Student: The target is barstar, an inhibitor of the ribonuclease barnase, from Cyanophyceae: MNNILATLQGDREPGIYTITGDLALDELIAACEERHFKLFVIEGDRIASKSDFLRESSQVMNFPDYFGANWDGFEECLTDLEWLPANGYVVLYLHPEHFATAQPDDWAVLISILRSAVEQWKDTESPLFVFLQPHPSSSIEFEKL

The starting design is a 65-residue minibinder: PLSLLSPEEREELKARFYKAMIPTYKYINQLEARRGGGGEETEEEREAKALLRLIFKVYRELFDQ

Predicted starting complex, target first:
Amino acid sequence: MNNILATLQGDREPGIYTITGDLALDELIAACEERHFKLFVIEGDRIASKSDFLRESSQVMNFPDYFGANWDGFEECLTDLEWLPANGYVVLYLHPEHFATAQPDDWAVLISILRSAVEQWKDTESPLFVFLQPHPSSSIEFEKL
Amino acid sequence: PLSLLSPEEREELKARFYKAMIPTYKYINQLEARRGGGGEETEEEREAKALLRLIFKVYRELFDQ
């Protein structure tokens, strides 16, 4: 948990990271509130497809009614977020391995979009951080915290 | 005090607090998004935030000792 807080404080650049320790969700929420960041918690237990992910993420991030429920629409909304203005954005994706294992090609598309979105937000005053918490035996590997 | 609970009971209680925090926080975001991210906070938003702060307060009293 302290590595996540340090990352949000600027010890690491915005990016996609894997959480390897215990998650203190209360501390993450408090850190986001202190910084005027928005936190999006995606609970991946029941997400095993592109369709599941698009539905769940749109609900969590409150995408507008014009959301087209496709990858292009997801990227457009993820890089907009004007309905939830903030000094920064944090996506916490719990148990992402169900999607990654079930539909690896669509998982790769999601990761490409997340990387692109992180870079697009760097051109603004509001960074985007993505934290993944897979099961420790998962094949999902990003820079570990 | 948490000393009355087994380690397993403490972890279950912590999980129950998280199950309350996530949907409350999500609801607060939904209310803000519905008003377009601007304008005055509604009474419903203030009440939801008060609930979240109460959940935090109780959680910290139990686990942060």

Where do they meet?

Tutor: The binder's first helix runs from the target's Leu23 and Leu25, past the strand holding Lys38 and Leu39, to Trp83 and Leu84. Its second helix rests against the target's Asp26 and Ile29. Every structure here is computed, and every effect on binding is a prediction from the modelled interface, not a measurement.

Student: Would alanine 33 to valine change the binder's predicted binding?

Tutor: Yes, it weakens it. Ala33, in the first helix, nestles against the target's Asn62, Trp83 and Leu84. Valine loses Trp83, and the backbone hydrogen bond from the binder's Gly37 to that residue goes too. The branched side chain probably holds the helix away.

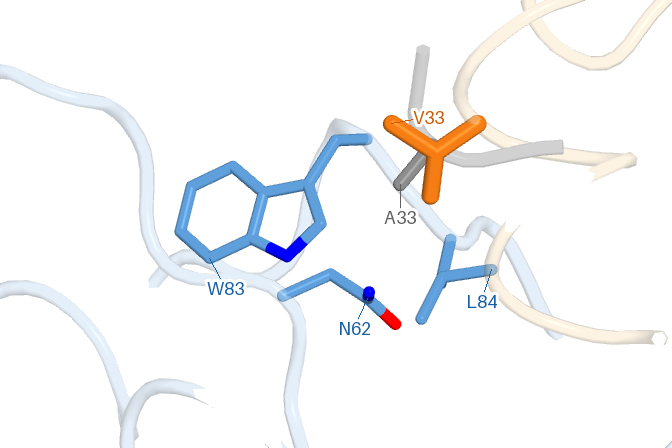
Alanine 33 to valine beside the target's Asn62, Trp83 and Leu84, with the old side chain gray, the new one orange and target residues blue. Dashes in these pictures mark polar contacts in a single prediction; the discussion ignores those that don't recur across predictions.

Student: If arginine 53 to glutamine and tyrosine 59 to phenylalanine were made together, would binding suffer?

Tutor: No, predicted binding improves, and this becomes the running best. Both sit in the second helix. Position 53 makes no lasting contact either way, while either ring at 59 lies against the target's Asp26. The tyrosine hydroxyl looks dispensable, but neither edit can be credited alone.

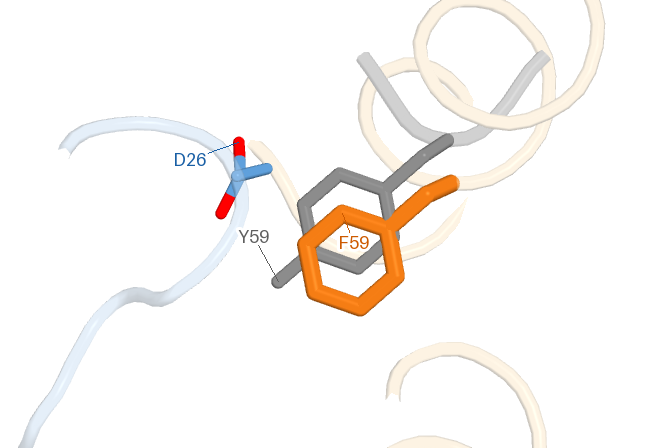
Tyrosine 59 to phenylalanine beside the target's Asp26.

Student: Is binding better after glutamate 32 to aspartate?

Tutor: No, it's predicted to be worse. Both acids pair with the target's Lys38 and touch Leu84, but the binder's Asn29, Ala33 and Gly37 lose contacts with Leu84 or Trp83. The shorter side chain may keep its salt bridge only by shifting the helix.

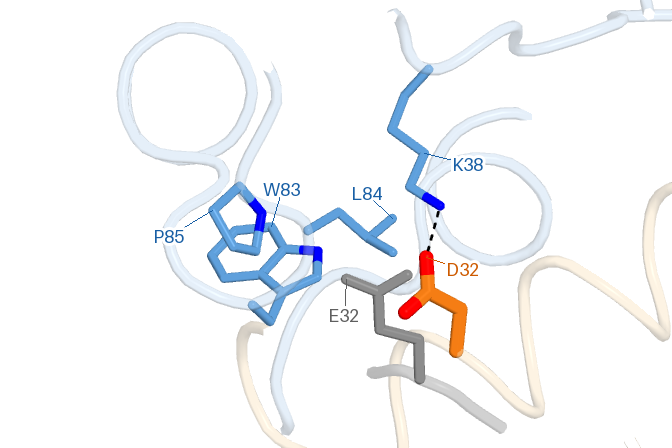
Glutamate 32 to aspartate near the target's Lys38, Trp83 and Leu84.

Student: Does the variant with alanine 33 to glutamate and phenylalanine 59 to leucine represent an improvement?

Tutor: No, a large predicted regression, with no reliable placement on the target. One edit puts a charge into the snug spot by the target's Trp83, and the other removes the ring over Asp26. Either could be responsible.

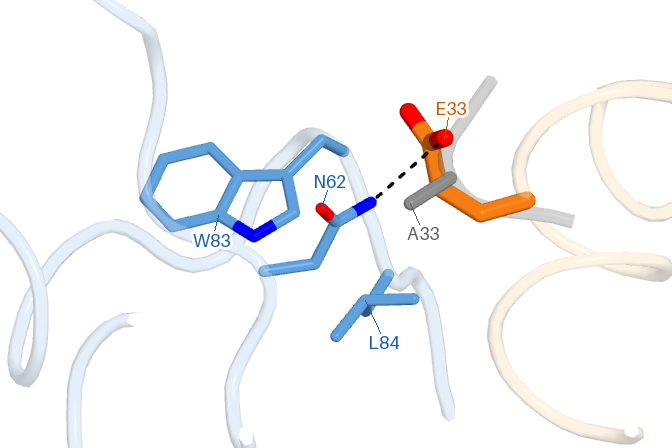
Alanine 33 to glutamate near the target's Asn62, Trp83 and Leu84.

Student: Would glycine 37 to alanine leave the binder binding any differently?

Tutor: Essentially no differently, by the prediction, so the running best stands. This loop residue trades its backbone hydrogen bond with the target's Trp83 for a contact with Pro85, apparently an even exchange.

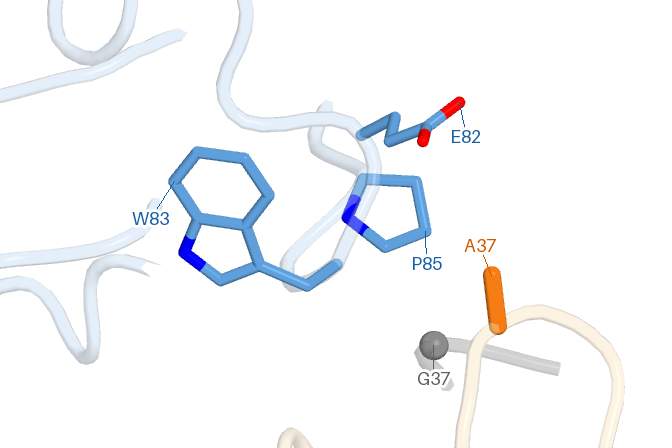
Glycine 37 to alanine near the target's Glu82, Trp83 and Pro85.

Student: If tyrosine 25 to arginine were made, would binding suffer?

Tutor: No, it's expected to hold steady, though the edit isn't kept. Tyr25, midway along the first helix, lies on the target's Ile29 and Leu39 and hydrogen-bonds to the Leu39 backbone. Arginine instead forms a salt bridge with the target's Glu33. That may offset losing the ring and some packing around Trp83 and Leu84.

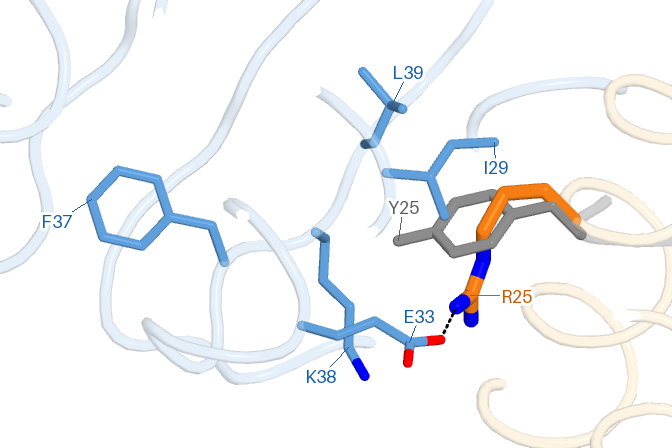
Tyrosine 25 to arginine near the target's Ile29, Glu33 and Leu39.

Student: Is binding better after alanine 33 to glutamate on its own?

Tutor: No, it's predicted to be far worse, and the binder finds no convincing position. Crowding a charged group against the target's Trp83 and Leu84 is probably costly. This edit suffices to explain the earlier pair's collapse, leaving leucine at 59 unjudged.

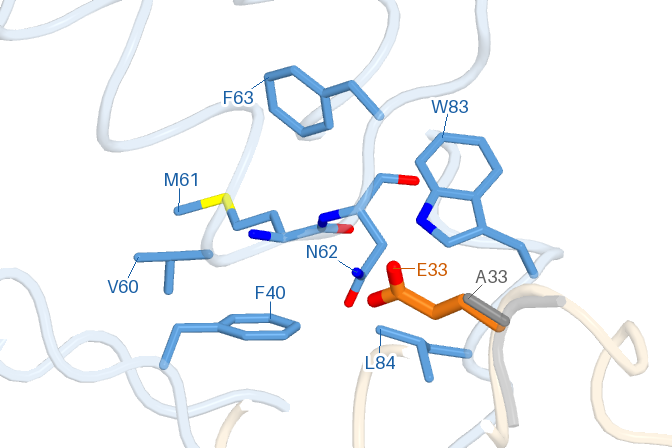
Alanine 33 to glutamate, laid onto the earlier design's pose, among the target's Phe40, Asn62, Trp83 and Leu84.

Student: Do tyrosine 18 to histidine and glutamate 32 to lysine together represent an improvement?

Tutor: No, computed binding falls sharply, and the docking becomes uncertain. The binder's Tyr18 hydrogen-bonds to the backbone of the target's Leu23 and Leu25, which the shorter histidine may not reach. Lysine at 32 would face the target's Lys38 with a like charge. Both ends of the interface change, so the blame can't be divided.

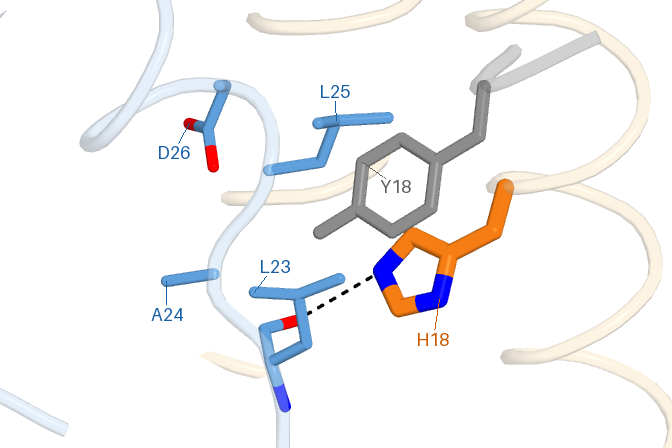
Tyrosine 18 to histidine near the target's Leu23, Ala24, Leu25 and Asp26.

Student: Would alanine 33 to isoleucine make a difference?

Tutor: Yes, predicted binding is much weaker. Like valine, isoleucine keeps the target's Asn62 and Leu84 but loses Trp83, and the binder's Asn29 lets go of Leu39 and Leu84. With nonpolar and charged replacements both faring badly, size looks like the constraint.

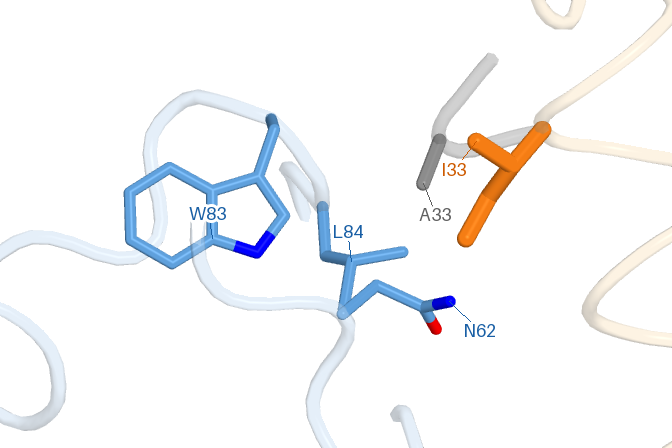
Alanine 33 to isoleucine beside the target's Asn62, Trp83 and Leu84.

Student: If asparagine 29 to valine and phenylalanine 56 to alanine were made, would binding suffer?

Tutor: Yes, it's predicted to. Valine, in the first helix, still touches the target's Leu84 but lacks asparagine's hydrogen bond to the Leu39 backbone. Alanine, in the second, no longer reaches the target's Asp26 and Ile29. Either loss could matter.

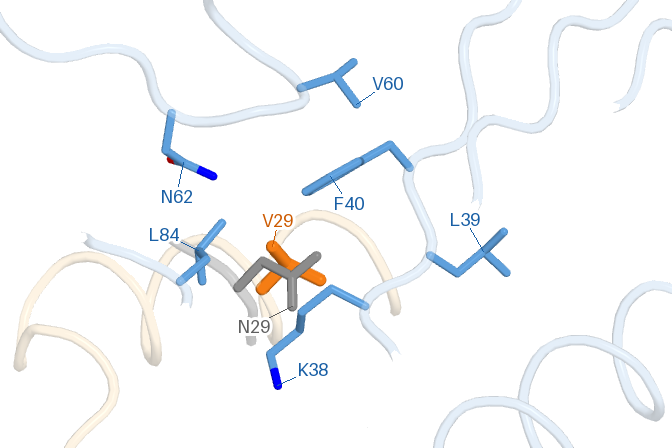
Asparagine 29 to valine near the target's Leu39, Phe40 and Leu84.

Student: Is binding better after phenylalanine 59 to histidine?

Tutor: No, it's modelled as worse. Histidine stays against the target's Asp26 and even adds a hydrogen bond, while the binder's Tyr18 slips off Ala24. Perhaps that bond doesn't repay taking a polar ring out of water.

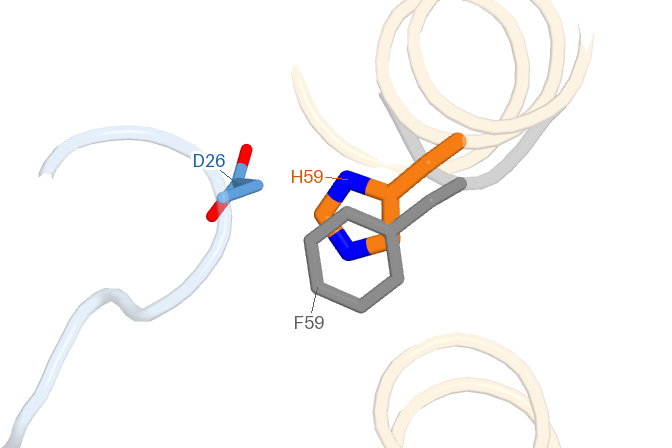
Phenylalanine 59 to histidine beside the target's Asp26.

Student: Does the proline 23 to alanine variant represent an improvement?

Tutor: Yes, a predicted improvement, and the new running best. Neither residue holds a contact with the target, though the binder's Lys26 moves from a salt bridge with Glu56 to lie against Gln59. Proline interrupts a helix's backbone hydrogen bonds, so alanine plausibly steadies the main binding helix.

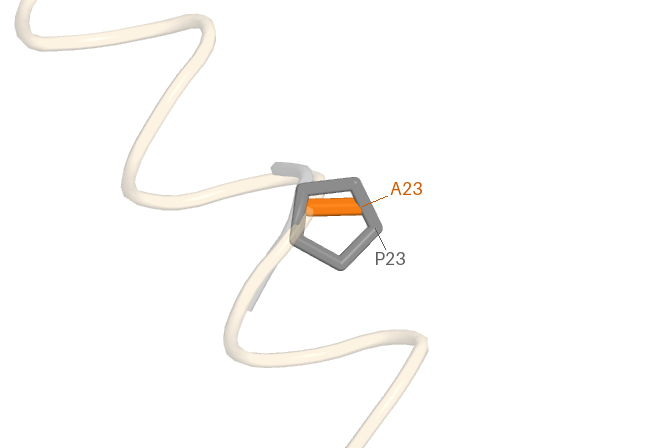
Proline 23 to alanine, with no target residue close enough to draw.

Student: Would glutamine 30 to lysine alter binding?

Tutor: Hardly at all in the prediction, so glutamine stays. Both side chains only graze the target's Asn62 from the first helix, which probably leaves the new charge little to act on.

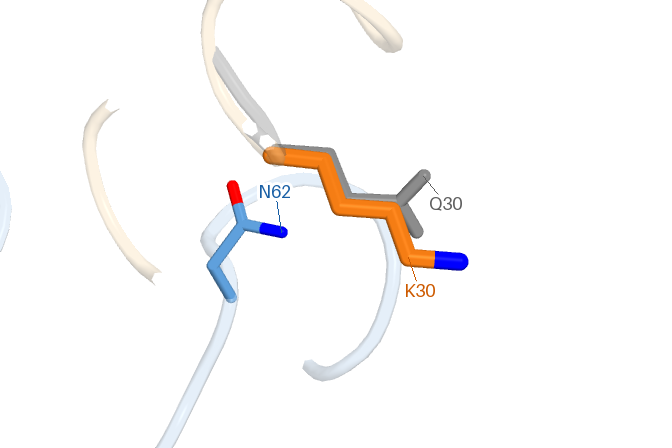
Glutamine 30 to lysine near the target's Asn62.

Student: If asparagine 29 to tyrosine were made, would binding suffer?

Tutor: Yes, predicted binding suffers. Tyrosine keeps the links to the target's Leu39 and Leu84 and adds packing on Lys38 and Phe40. Farther away, however, the binder's Tyr18 swaps its Leu23 hydrogen bond for one to Asp26, and Ile22 and Lys26 lose contacts. The large ring seems to reseat the whole helix.

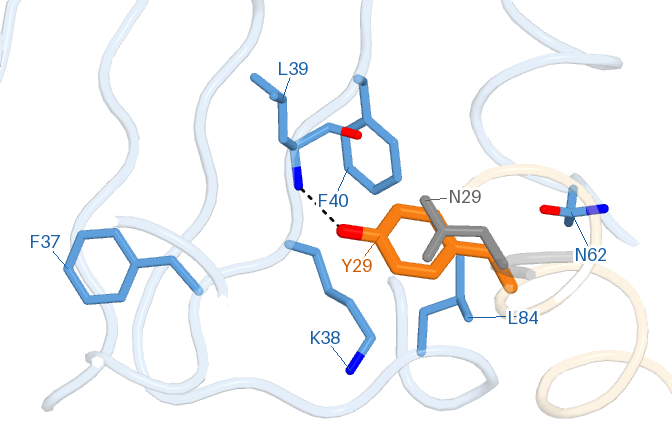
Asparagine 29 to tyrosine near the target's Lys38, Leu39, Phe40 and Leu84.

Student: Is binding better after lysine 26 to arginine?

Tutor: Not better; the prediction is about unchanged, and lysine stays. It lies against the target's Gln59 and Val60, whereas arginine forms salt bridges with Glu43 and Glu56 and a hydrogen bond to the Val41 backbone. Those polar links apparently just balance the lost packing.

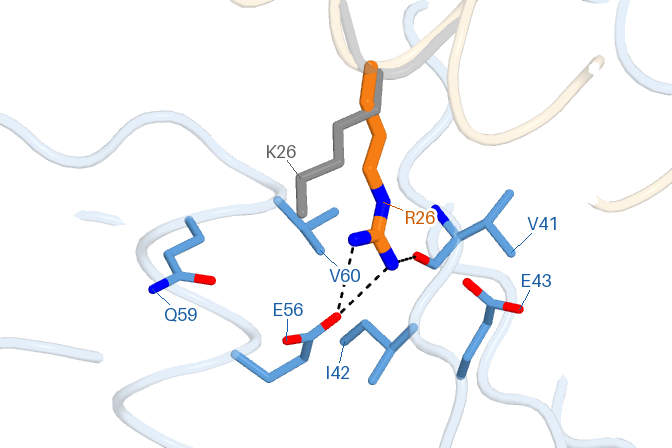
Lysine 26 to arginine near the target's Val41, Glu43, Glu56, Gln59 and Val60.

Student: Do lysine 19 to arginine and methionine 21 to arginine represent an improvement?

Tutor: No, a large regression is predicted. In the first helix, position 19 loses its salt bridge with the target's Glu43, and position 21 goes from packing on Leu25 and Asp26 to merely brushing Asp26. The binder's Tyr18 also loses both hydrogen bonds to the target backbone. Disturbing that anchor may be the cost, though neither edit is isolated.

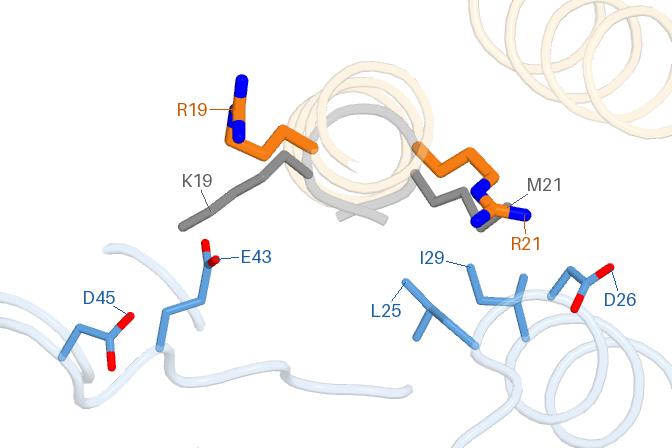
Lysine 19 to arginine and methionine 21 to arginine near the target's Leu25, Asp26 and Glu43.

Student: Would phenylalanine 56 to methionine leave the binder binding any differently?

Tutor: Yes, more strongly by the prediction, making this the running best. Methionine covers the target's Asp26 and Ile29 as the ring does. The binder's Met21 now reaches Ile29 too, and Gln53 hydrogen-bonds to the target's Glu33. A flexible side chain may let both helices settle closer, although the binder's Asp64 also nears the like-charged Asp26.

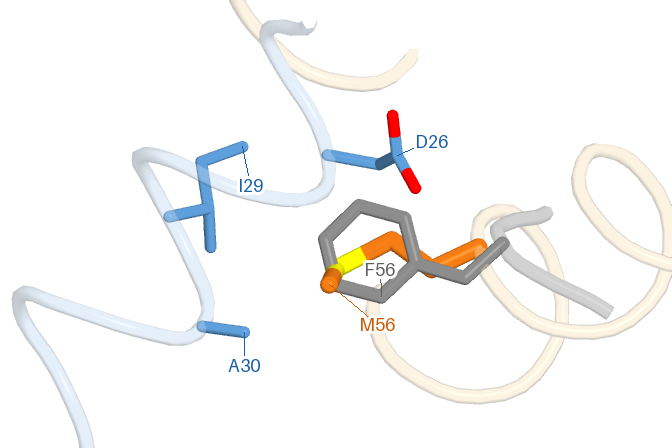
Phenylalanine 56 to methionine beside the target's Asp26, Ile29 and Ala30.

Student: Which design is best overall?

Tutor: That one, which carries Ala23, Gln53, Met56 and Phe59: PLSLLSPEEREELKARFYKAMIATYKYINQLEARRGGGGEETEEEREAKALLQLIMKVFRELFDQ

Its interface is confidently modelled, and its predicted binding is far better than the starting design's.

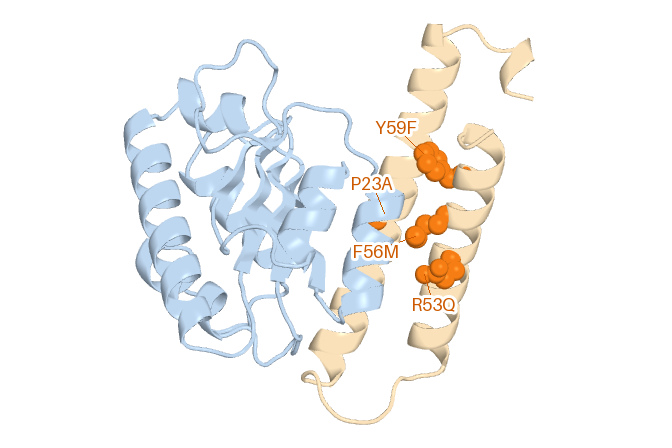
The whole final complex, target pale blue and binder pale orange, with side chains that differ from the start as orange spheres.

Student: So what does this target want from a binder?

Tutor: The predictions favor a proline-free stretch of helix across the site, held at both ends. At one end, the binder's Tyr18 hydrogen-bonds to the target backbone, nonpolar Met21 and Ile22 cover Leu25, and Lys19 pairs with Glu43, though none of these is varied alone. At the other, they favor compact, polar Asn29 by the target's Leu39, the reach of Glu32 toward Lys38, and above all tiny Ala33 against Trp83 and Leu84.

On the second helix, they favor nonpolar side chains over the target's Asp26 and Ile29: flexible methionine at 56 and phenylalanine at 59. There is latitude elsewhere, since the binder tolerates arginine at 25 or 26, lysine at 30 and alanine at 37.

They argue against bulk or charge at 33, a large ring at 29, a shortened acid at 32 and histidine at 59. An added contact is no guarantee of better predicted binding, especially if it unseats the rest of the helix.